# Side-chain replacements in a minibinder against a bacterial VOC domain-containing protein

The target was a bacterial VOC domain-containing protein.

Target sequence: MAVTRIVSDLSSSSLEAAQRFYTEVLGLEVVMDHGWIVTLASPTDPSSQISVMTHDAHAPVVPDVSVEVDDLDAAYEAAVQRGDTIVYPVTEEPWGVRRFFAADPDGHVINILSHRREQ

Starting minibinder: RPLNLPLMSREEIAELLREEFGDLLESDEEAEAAADALHEHAQALGLDHVEPDTERGRRSTREFIRRFLRRWARRNR

This is the structural model for those sequences.
Amino acid sequence: MAVTRIVSDLSSSSLEAAQRFYTEVLGLEVVMDHGWIVTLASPTDPSSQISVMTHDAHAPVVPDVSVEVDDLDAAYEAAVQRGDTIVYPVTEEPWGVRRFFAADPDGHVINILSHRREQ
Amino acid sequence: RPLNLPLMSREEIAELLREEFGDLLESDEEAEAAADALHEHAQALGLDHVEPDTERGRRSTREFIRRFLRRWARRNR
């Protein structure tokens, strides 16, 4: 099992103001906007990205960090075996990811996800 | 139609570019090369929160594709 991507998630009261900050101060570009979430990424390094959201449309909380892994079931089994709190159960989301949320020992909410592979 | 770039094959992206972004491309050969580049970029983005089939989501993705293609064309022409 390997981590392939880590993305910061931030809650926001105004996605328009947040996106202006990240575009104007850091030169990031909007790569996704669904009204409740905006994802911004570096034009030259797409793995350098941040998501800003007013809420999570499908989960009970906005996570603090999203972590993509290549073996979600292994990560889930490890969290359960440790006795970690599962904040949101393993779910296949309509946009093509499988994910669950776990709380780390300090209570940070970690969105652990995998994409359905191309082909 | 939904635009879930990380879930699309290279061939699906090439078809999309020819069908909807042909004004930014000079040939089918260029569309294939741009699709290769966009496919690799989309895999690295890994967009975690792409709502299926919303007008706002499709518009934002098309705007991103236009920006990508303009940058790509400048670098490859």

All structures and outcomes here were computed rather than measured, so every statement about binding is a prediction from a modeled interface.

## Trial 1

The starting design was the first parent, meaning the best design so far. Its replacements were histidine 39 to glutamine, leucine 47 to methionine and aspartate 48 to glutamate. His39 had grazed target Glu118, loop residue Leu47 had rested on target Val31, and Asp48 had formed a salt bridge with target Arg5.

The variant ranked far worse and was dropped. Gln39 and Met47 found no lasting partners, and Glu48 lost the bridge despite keeping the charge, perhaps because of its extra length.

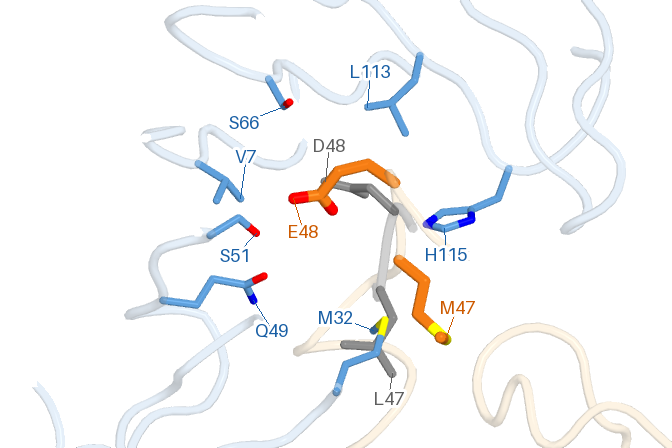
Aspartate 48 to glutamate and leucine 47 to methionine near target Met32, Leu113 and His115, with old side chains gray, new ones orange and target residues blue. Dashes in these pictures mark polar contacts in a single prediction; some don't hold up in repeat predictions, and the text doesn't count them.

## Trial 2

This trial changed glutamine 43 to glutamate, alanine 44 to valine and glutamate 51 to alanine. Gln43 had no regular partner, Ala44 touched target Pro46, and loop residue Glu51 engaged target His34, Trp36 and His58.

Predicted binding was much weaker, and the complex could not be modeled reliably. Removing Glu51's hydrogen-bonding carboxylate was one plausible cause.

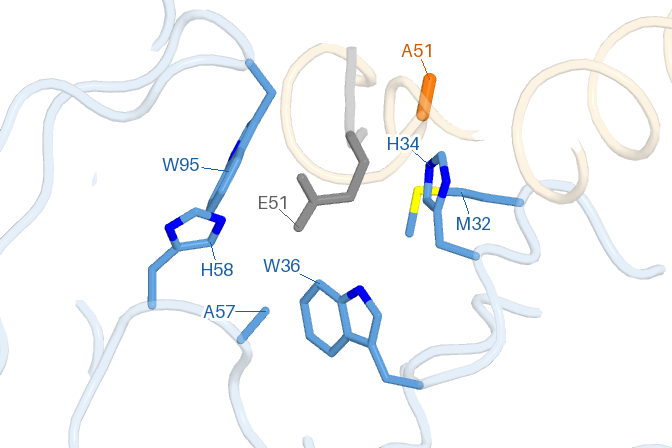
Glutamate 51 to alanine, overlaid on the parent's pose, near target His34, Trp36 and His58.

## Trial 3

The replacements were alanine 44 to glutamine, in helix 2 against target Pro46, and threonine 54 to aspartate, at a loop position hydrogen-bonded to target His34.

The pair ranked better and became the parent. Gln44 stayed against Pro46, while Asp54 kept the hydrogen bond and also leaned on His34, possibly because a carboxylate suits histidine. Elsewhere, binder Asn4 and His49 reached target Trp95.

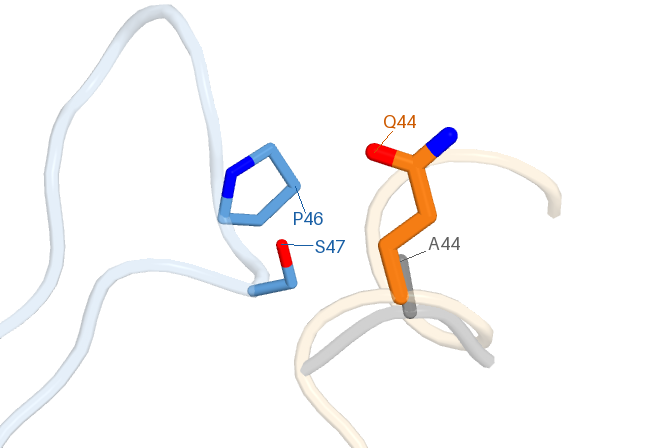
Alanine 44 to glutamine beside target Pro46 and Ser47.

## Trial 4

Next came histidine 41 to valine, leucine 45 to valine and valine 50 to threonine. His41 and Leu45, in helix 2, both touched target Pro46, and Val50 lay against target Met32 and Trp95.

This design scored far below the parent. Val41 and Thr50 kept those contacts, but the shorter Val45 no longer reached Pro46. Valine's poor helix propensity may have added to the cost.

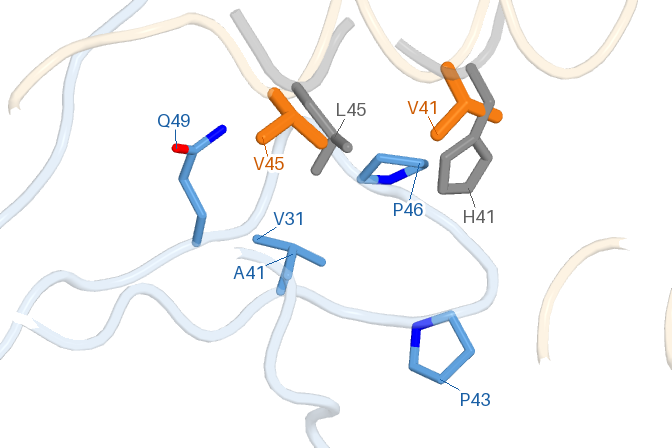
Leucine 45 to valine and histidine 41 to valine near target Val31, Pro43 and Pro46.

## Trial 5

The changes were histidine 41 to leucine, glycine 46 to asparagine and serine 60 to tyrosine. His41 touched target Pro46, Gly46 made a backbone hydrogen bond to target His115, and Ser60, in helix 3, bonded to the backbone of target Asp33.

They were predicted to be very damaging, and no trustworthy arrangement emerged. Larger side chains at 46 or 60 may have crowded the target.

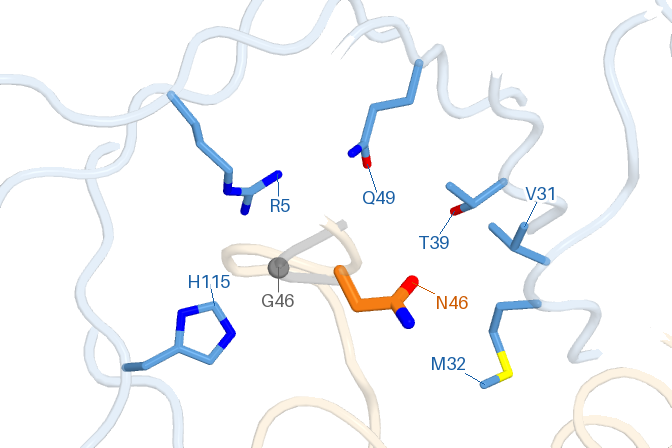
Glycine 46 to asparagine, overlaid on the parent's pose, near target Arg5, Gln49 and His115.

## Trial 6

This trial combined glutamine 44 to lysine, glycine 46 to proline and aspartate 48 to glycine. The old residues had met target Pro46, His115 and Arg5, respectively.

It came out far behind in the prediction. Lys44 and the new proline both found contacts, but Gly48 gave up the salt bridge, and binder Leu45 and Leu47 lost backbone hydrogen bonds. Moving glycine and adding proline probably reshaped the loop.

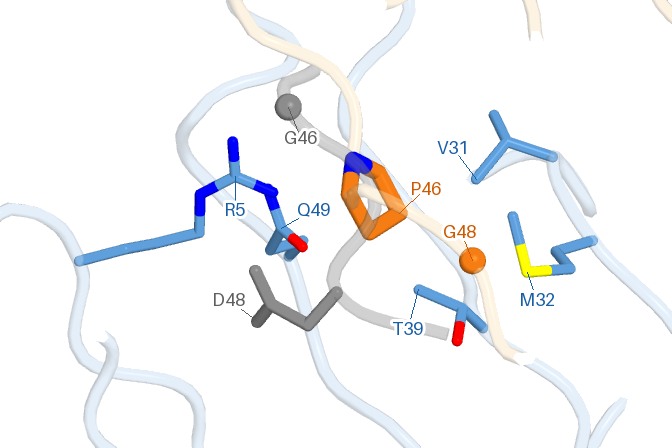
Aspartate 48 to glycine and glycine 46 to proline near target Arg5, Val31 and Gln49, with the old binder overlaid on the new pose.

## Trial 7

Here the replacements were aspartate 48 to glutamate and arginine 56 to glutamine. Asp48 paired with target Arg5 but also sat near the like-charged target Glu68. Arg56, in helix 3, formed a salt bridge with target Asp33.

Predicted binding was weaker. Glu48 again made only glancing contacts, and neutral Gln56 managed just a hydrogen bond to Asp33. Either lost charge pair could account for this.

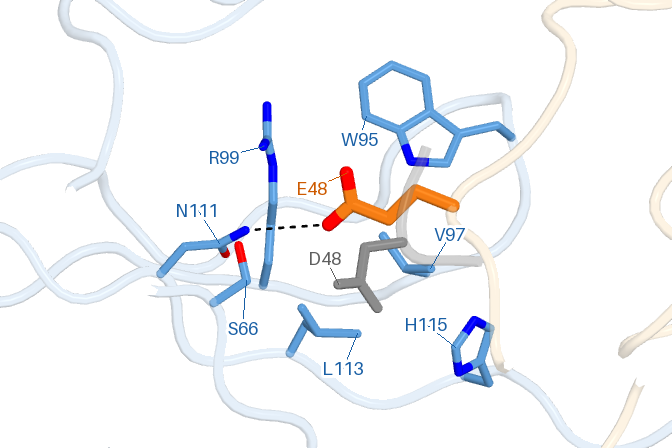
Aspartate 48 to glutamate near target Trp95, Val97 and Leu113.

## Trial 8

Two loop side chains were shortened, leucine 47 to alanine and glutamate 51 to aspartate. Leu47 touched target Met32, and Glu51 hydrogen-bonded to target Trp36 and His58.

The design ranked worse. Ala47 lost Met32 but touched target His115, and Asp51 retained only target His34. Position 51 apparently needed reach as well as charge.

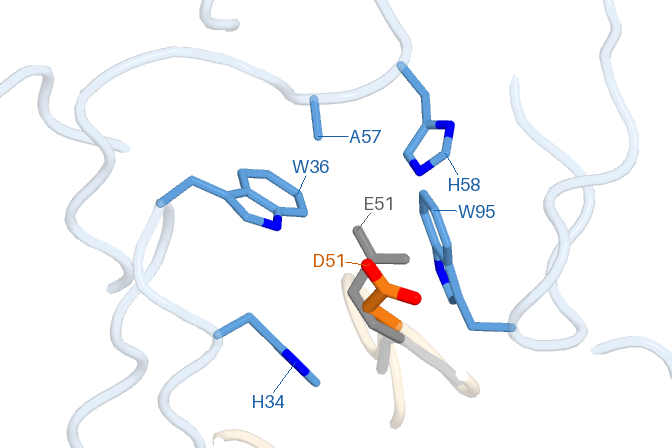
Glutamate 51 to aspartate near target His34, Trp36 and His58.

## Trial 9

The replacements were leucine 45 to phenylalanine, leucine 47 to tyrosine and glutamate 51 to lysine. The leucines had lain against target Val31 and Met32, respectively, and Glu51 against target His34, Trp36 and His58.

The variant scored far below the parent, with no dependable placement on the target. Lysine cannot accept hydrogen bonds as glutamate does, though the added rings might equally have been responsible.

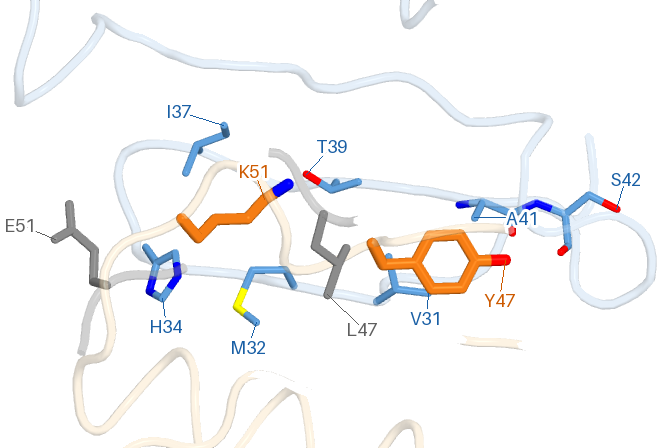
Glutamate 51 to lysine and leucine 47 to tyrosine, overlaid on the parent's pose, near target Val31, Met32 and His34.

## Trial 10

This trial made histidine 41 to arginine, valine 50 to glutamate and arginine 56 to glutamate. The old residues had met target Pro46, Trp95 and Asp33, respectively.

Predicted binding was far weaker, and the binder's position was left uncertain. Glu56 would probably repel Asp33, while the other changes put charges against nonpolar surfaces.

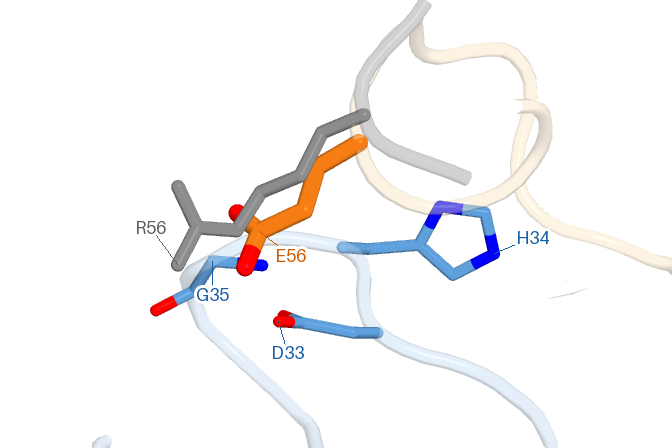
Arginine 56 to glutamate, overlaid on the parent's pose, near target Asp33, His34 and Gly35.

## Trial 11

The changes were histidine 41 to phenylalanine, aspartate 48 to glycine and glutamate 51 to phenylalanine. His41 touched target Pro46, Asp48 paired with target Arg5, and Glu51 bonded to target Trp36 and His58.

The combination came out behind in the prediction. Both new rings made broad contact, Phe41 adding target Val31 and Pro43, but this seemingly did not repay the polar interactions lost at 48 and 51.

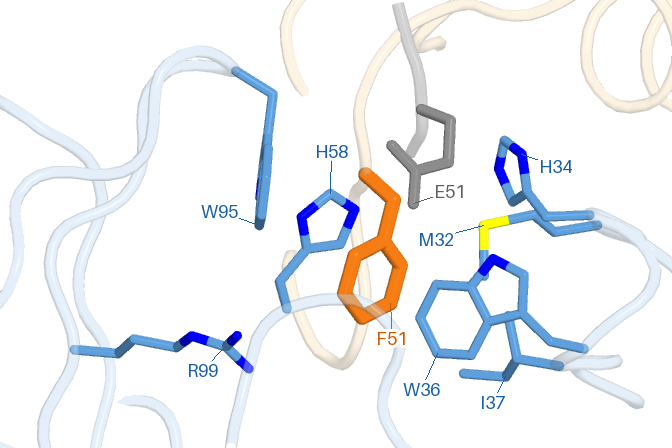
Glutamate 51 to phenylalanine among target His34, Trp36, His58 and Trp95.

## Trial 12

Next were histidine 41 to tyrosine, aspartate 48 to glutamine and valine 50 to leucine. His41 touched target Pro46, Asp48 lay near both target Arg5 and Glu68, and Val50 touched target Met32 and Trp95.

This set scored above the parent and replaced it. Tyr41 covered target Val31, Pro43 and Pro46 and hydrogen-bonded to the backbone of target Ser42. Gln48 settled against target Val7, Ser66 and Leu113 and bonded to target Gln49, while Leu50 kept Trp95. The Arg5 salt bridge was thus dispensable here, perhaps because a neutral amide filled the site without repelling Glu68. No single replacement could be credited.

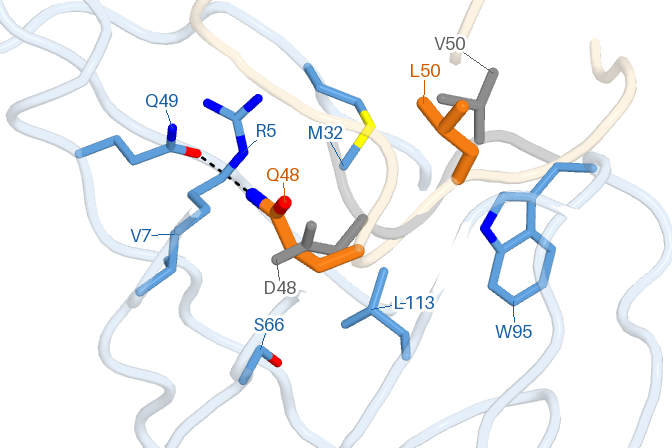
Aspartate 48 to glutamine and valine 50 to leucine near target Val7, Gln49, Ser66 and Trp95.

## Trial 13

The loop received histidine 49 to leucine and aspartate 54 to arginine. His49 had hydrogen-bonded to target Asp9 and Ser66, and Asp54 to target His34.

The result ranked far worse. Leu49 touched only target Leu113, and Arg54 had no stable contact. Both sites probably needed their polar partners.

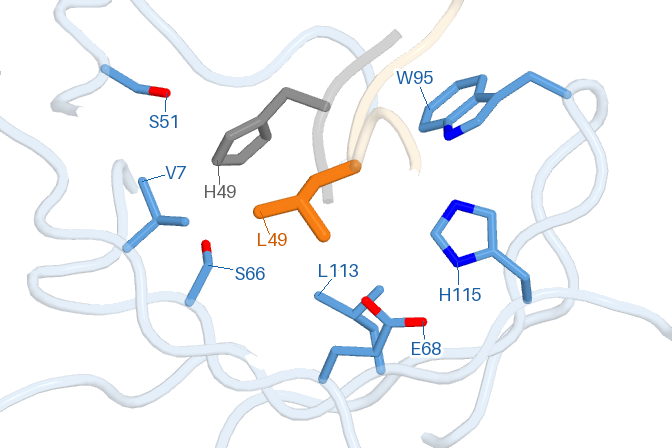
Histidine 49 to leucine near target Ser66, Trp95 and Leu113.

## Trial 14

This trial paired leucine 47 to aspartate with arginine 56 to leucine. Leu47 now rested on target Val97 and His115, and Arg56 bridged to target Asp33.

The pair was predicted to be severely damaging. Asp47 bonded to His115 but left Val97, and Leu56 touched Asp33 without pairing with it. The likely costs were a charge on a largely nonpolar patch and the missing bridge.

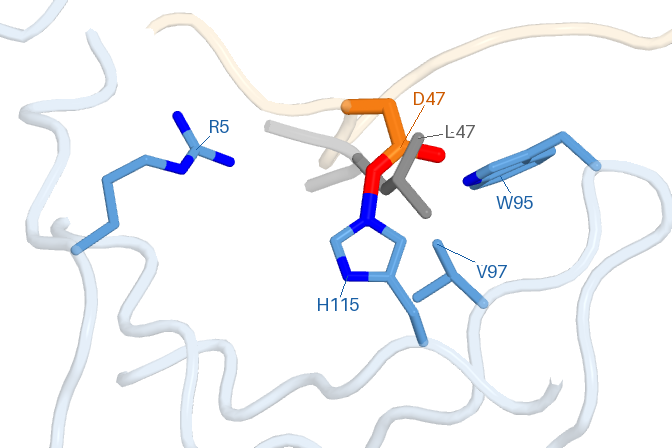
Leucine 47 to aspartate near target Trp95, Val97 and His115.

## Trial 15

The replacements were leucine 47 to valine, against target Val97 and His115, and arginine 67 to lysine. Arg67, in helix 3, had bridged to target Glu29 and bonded to the backbone of target Val30.

Predicted binding was much weaker. Val47 reached only target Trp95, and Lys67 just brushed Glu29. Arginine's longer, forked side chain probably served both partners in a way lysine could not.

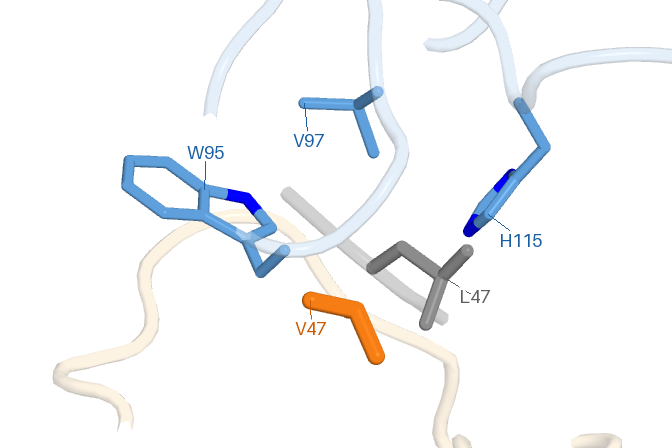
Leucine 47 to valine near target Trp95, Val97 and His115.

## Trial 16

Next came aspartate 54 to asparagine, at target His34, and phenylalanine 64 to tyrosine, where helix 3 lay against target Glu29 and Val31.

The design scored far below the parent. Asn54 lost the hydrogen bond, and Tyr64 kept only Val31. These modest contact changes did not fully explain so large a fall.

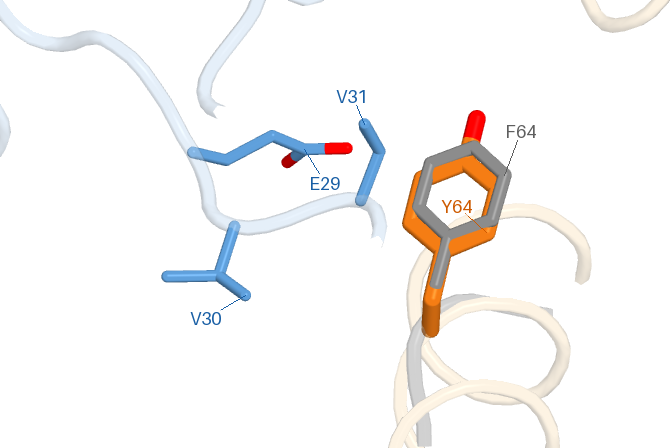
Phenylalanine 64 to tyrosine beside target Glu29, Val30 and Val31.

## Trial 17

The changes were histidine 49 to aspartate and arginine 67 to lysine. Besides its hydrogen bonds, His49 touched target Ile37 and Met53, while Arg67 paired with target Glu29.

The variant came out far behind in the prediction. Asp49 formed a salt bridge with target Arg99 but sat close to target Asp56, whose repulsion may have offset it. Lys67 again failed to hold Glu29.

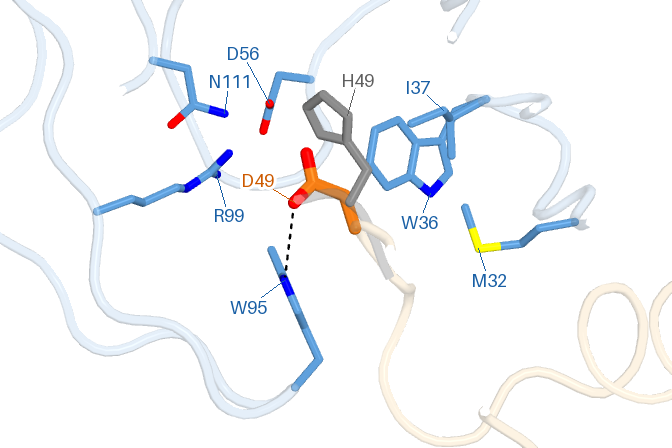
Histidine 49 to aspartate near target Asp56, Trp95 and Arg99.

## Trial 18

This trial made proline 6 to phenylalanine, leucine 47 to phenylalanine and histidine 49 to tyrosine, all in loops. Pro6 had no consistent contact, Leu47 touched target Val97 and His115, and His49 met target Asp9, Ile37, Met53 and Ser66.

These were predicted to be advantageous and were carried forward. Both phenylalanines lay against His115, with Phe47 also on target Trp95. Tyr49 nestled among target Trp36, Ile37, Met53 and Trp95 and hydrogen-bonded to target Asp56 and Arg99. A ring with a hydroxyl that can donate and accept plausibly suited this mixed pocket, although its contribution was not isolated.

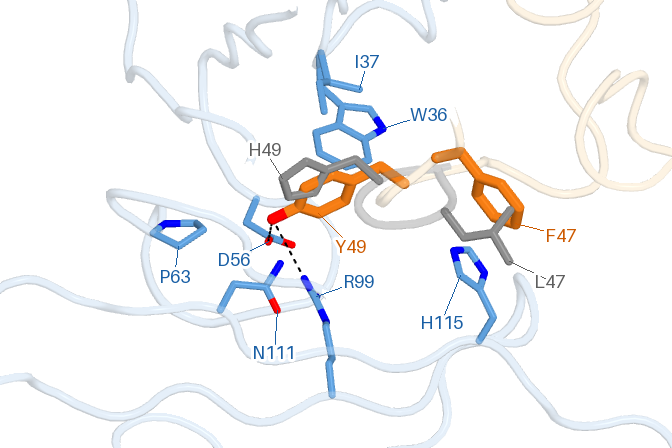
Histidine 49 to tyrosine and leucine 47 to phenylalanine near target Trp36, Asp56, Arg99 and His115.

## Trial 19

The replacements were phenylalanine 47 to proline, tyrosine 49 to aspartate and arginine 56 to glutamine. Phe47 touched target Trp95 and His115, Tyr49 filled the pocket by target Trp36, and Arg56 paired with target Asp33.

The variant ranked far worse. The binder shifted, Asp49 left the pocket to pair with target Arg5, and Gln56 lost Asp33. The new salt bridge apparently could not replace the lost rings and charge pair.

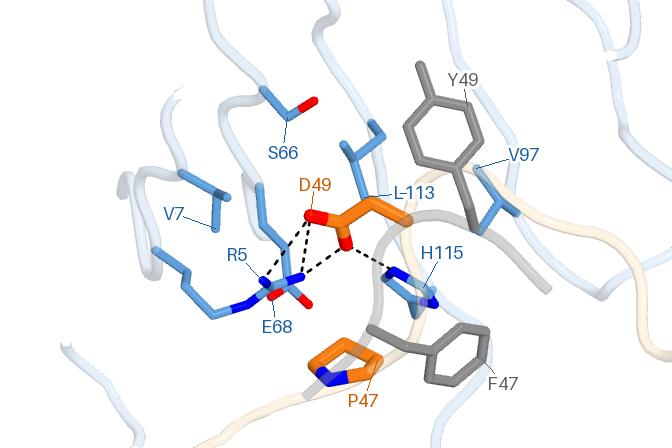
Tyrosine 49 to aspartate and phenylalanine 47 to proline near target Arg5, Leu113 and His115.

## What the predictions favor

The best design came from trial 18 and retained the replacements from trials 3 and 12. It ranked far better than the start, with a confidently modeled interface.

Final minibinder: RPLNLFLMSREEIAELLREEFGDLLESDEEAEAAADALHEYAQQLGFQYLEPDDERGRRSTREFIRRFLRRWARRNR

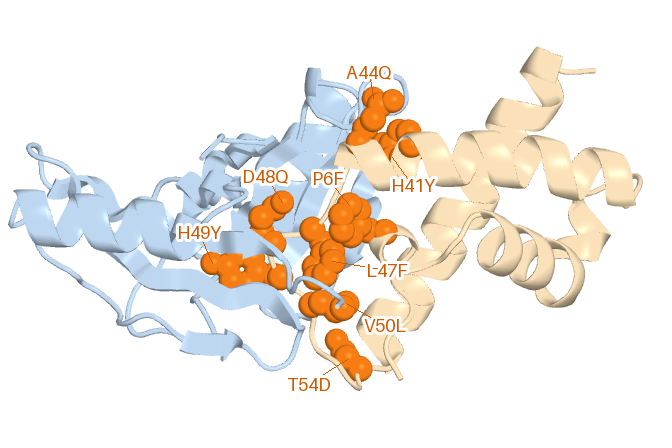
The final complex, with the target pale blue, the binder pale orange and side chains that differ from the start as orange spheres.

Because replacements came in groups, these preferences are inferences. In binder helix 2, the predictions favor Tyr41, Gln44 and Leu45 around target Pro46, with the helix's end offering its backbone to target Arg5. In the loop, they favor flexible Gly46, neutral Gln48 against target Leu113, and Tyr49 bonding to target Asp56 and Arg99. Nonpolar Phe47 and Leu50 cover target Trp95, and Phe6 joins Phe47 at target His115. Glu51 supplies a long carboxylate for target Trp36 and His58, and Asp54 a short one for target His34.

In helix 3, they favor small Ser60, Phe64 against target Val31, and arginines facing the target's acids: Arg56 at Asp33, and Arg67 and the unvaried Arg71 at Glu29.

They disfavor small or charged residues at binder position 47, acids at 48 to 50, shortening or reversing the charge of Glu51, and giving up Arg56 or Arg67, even for lysine at 67.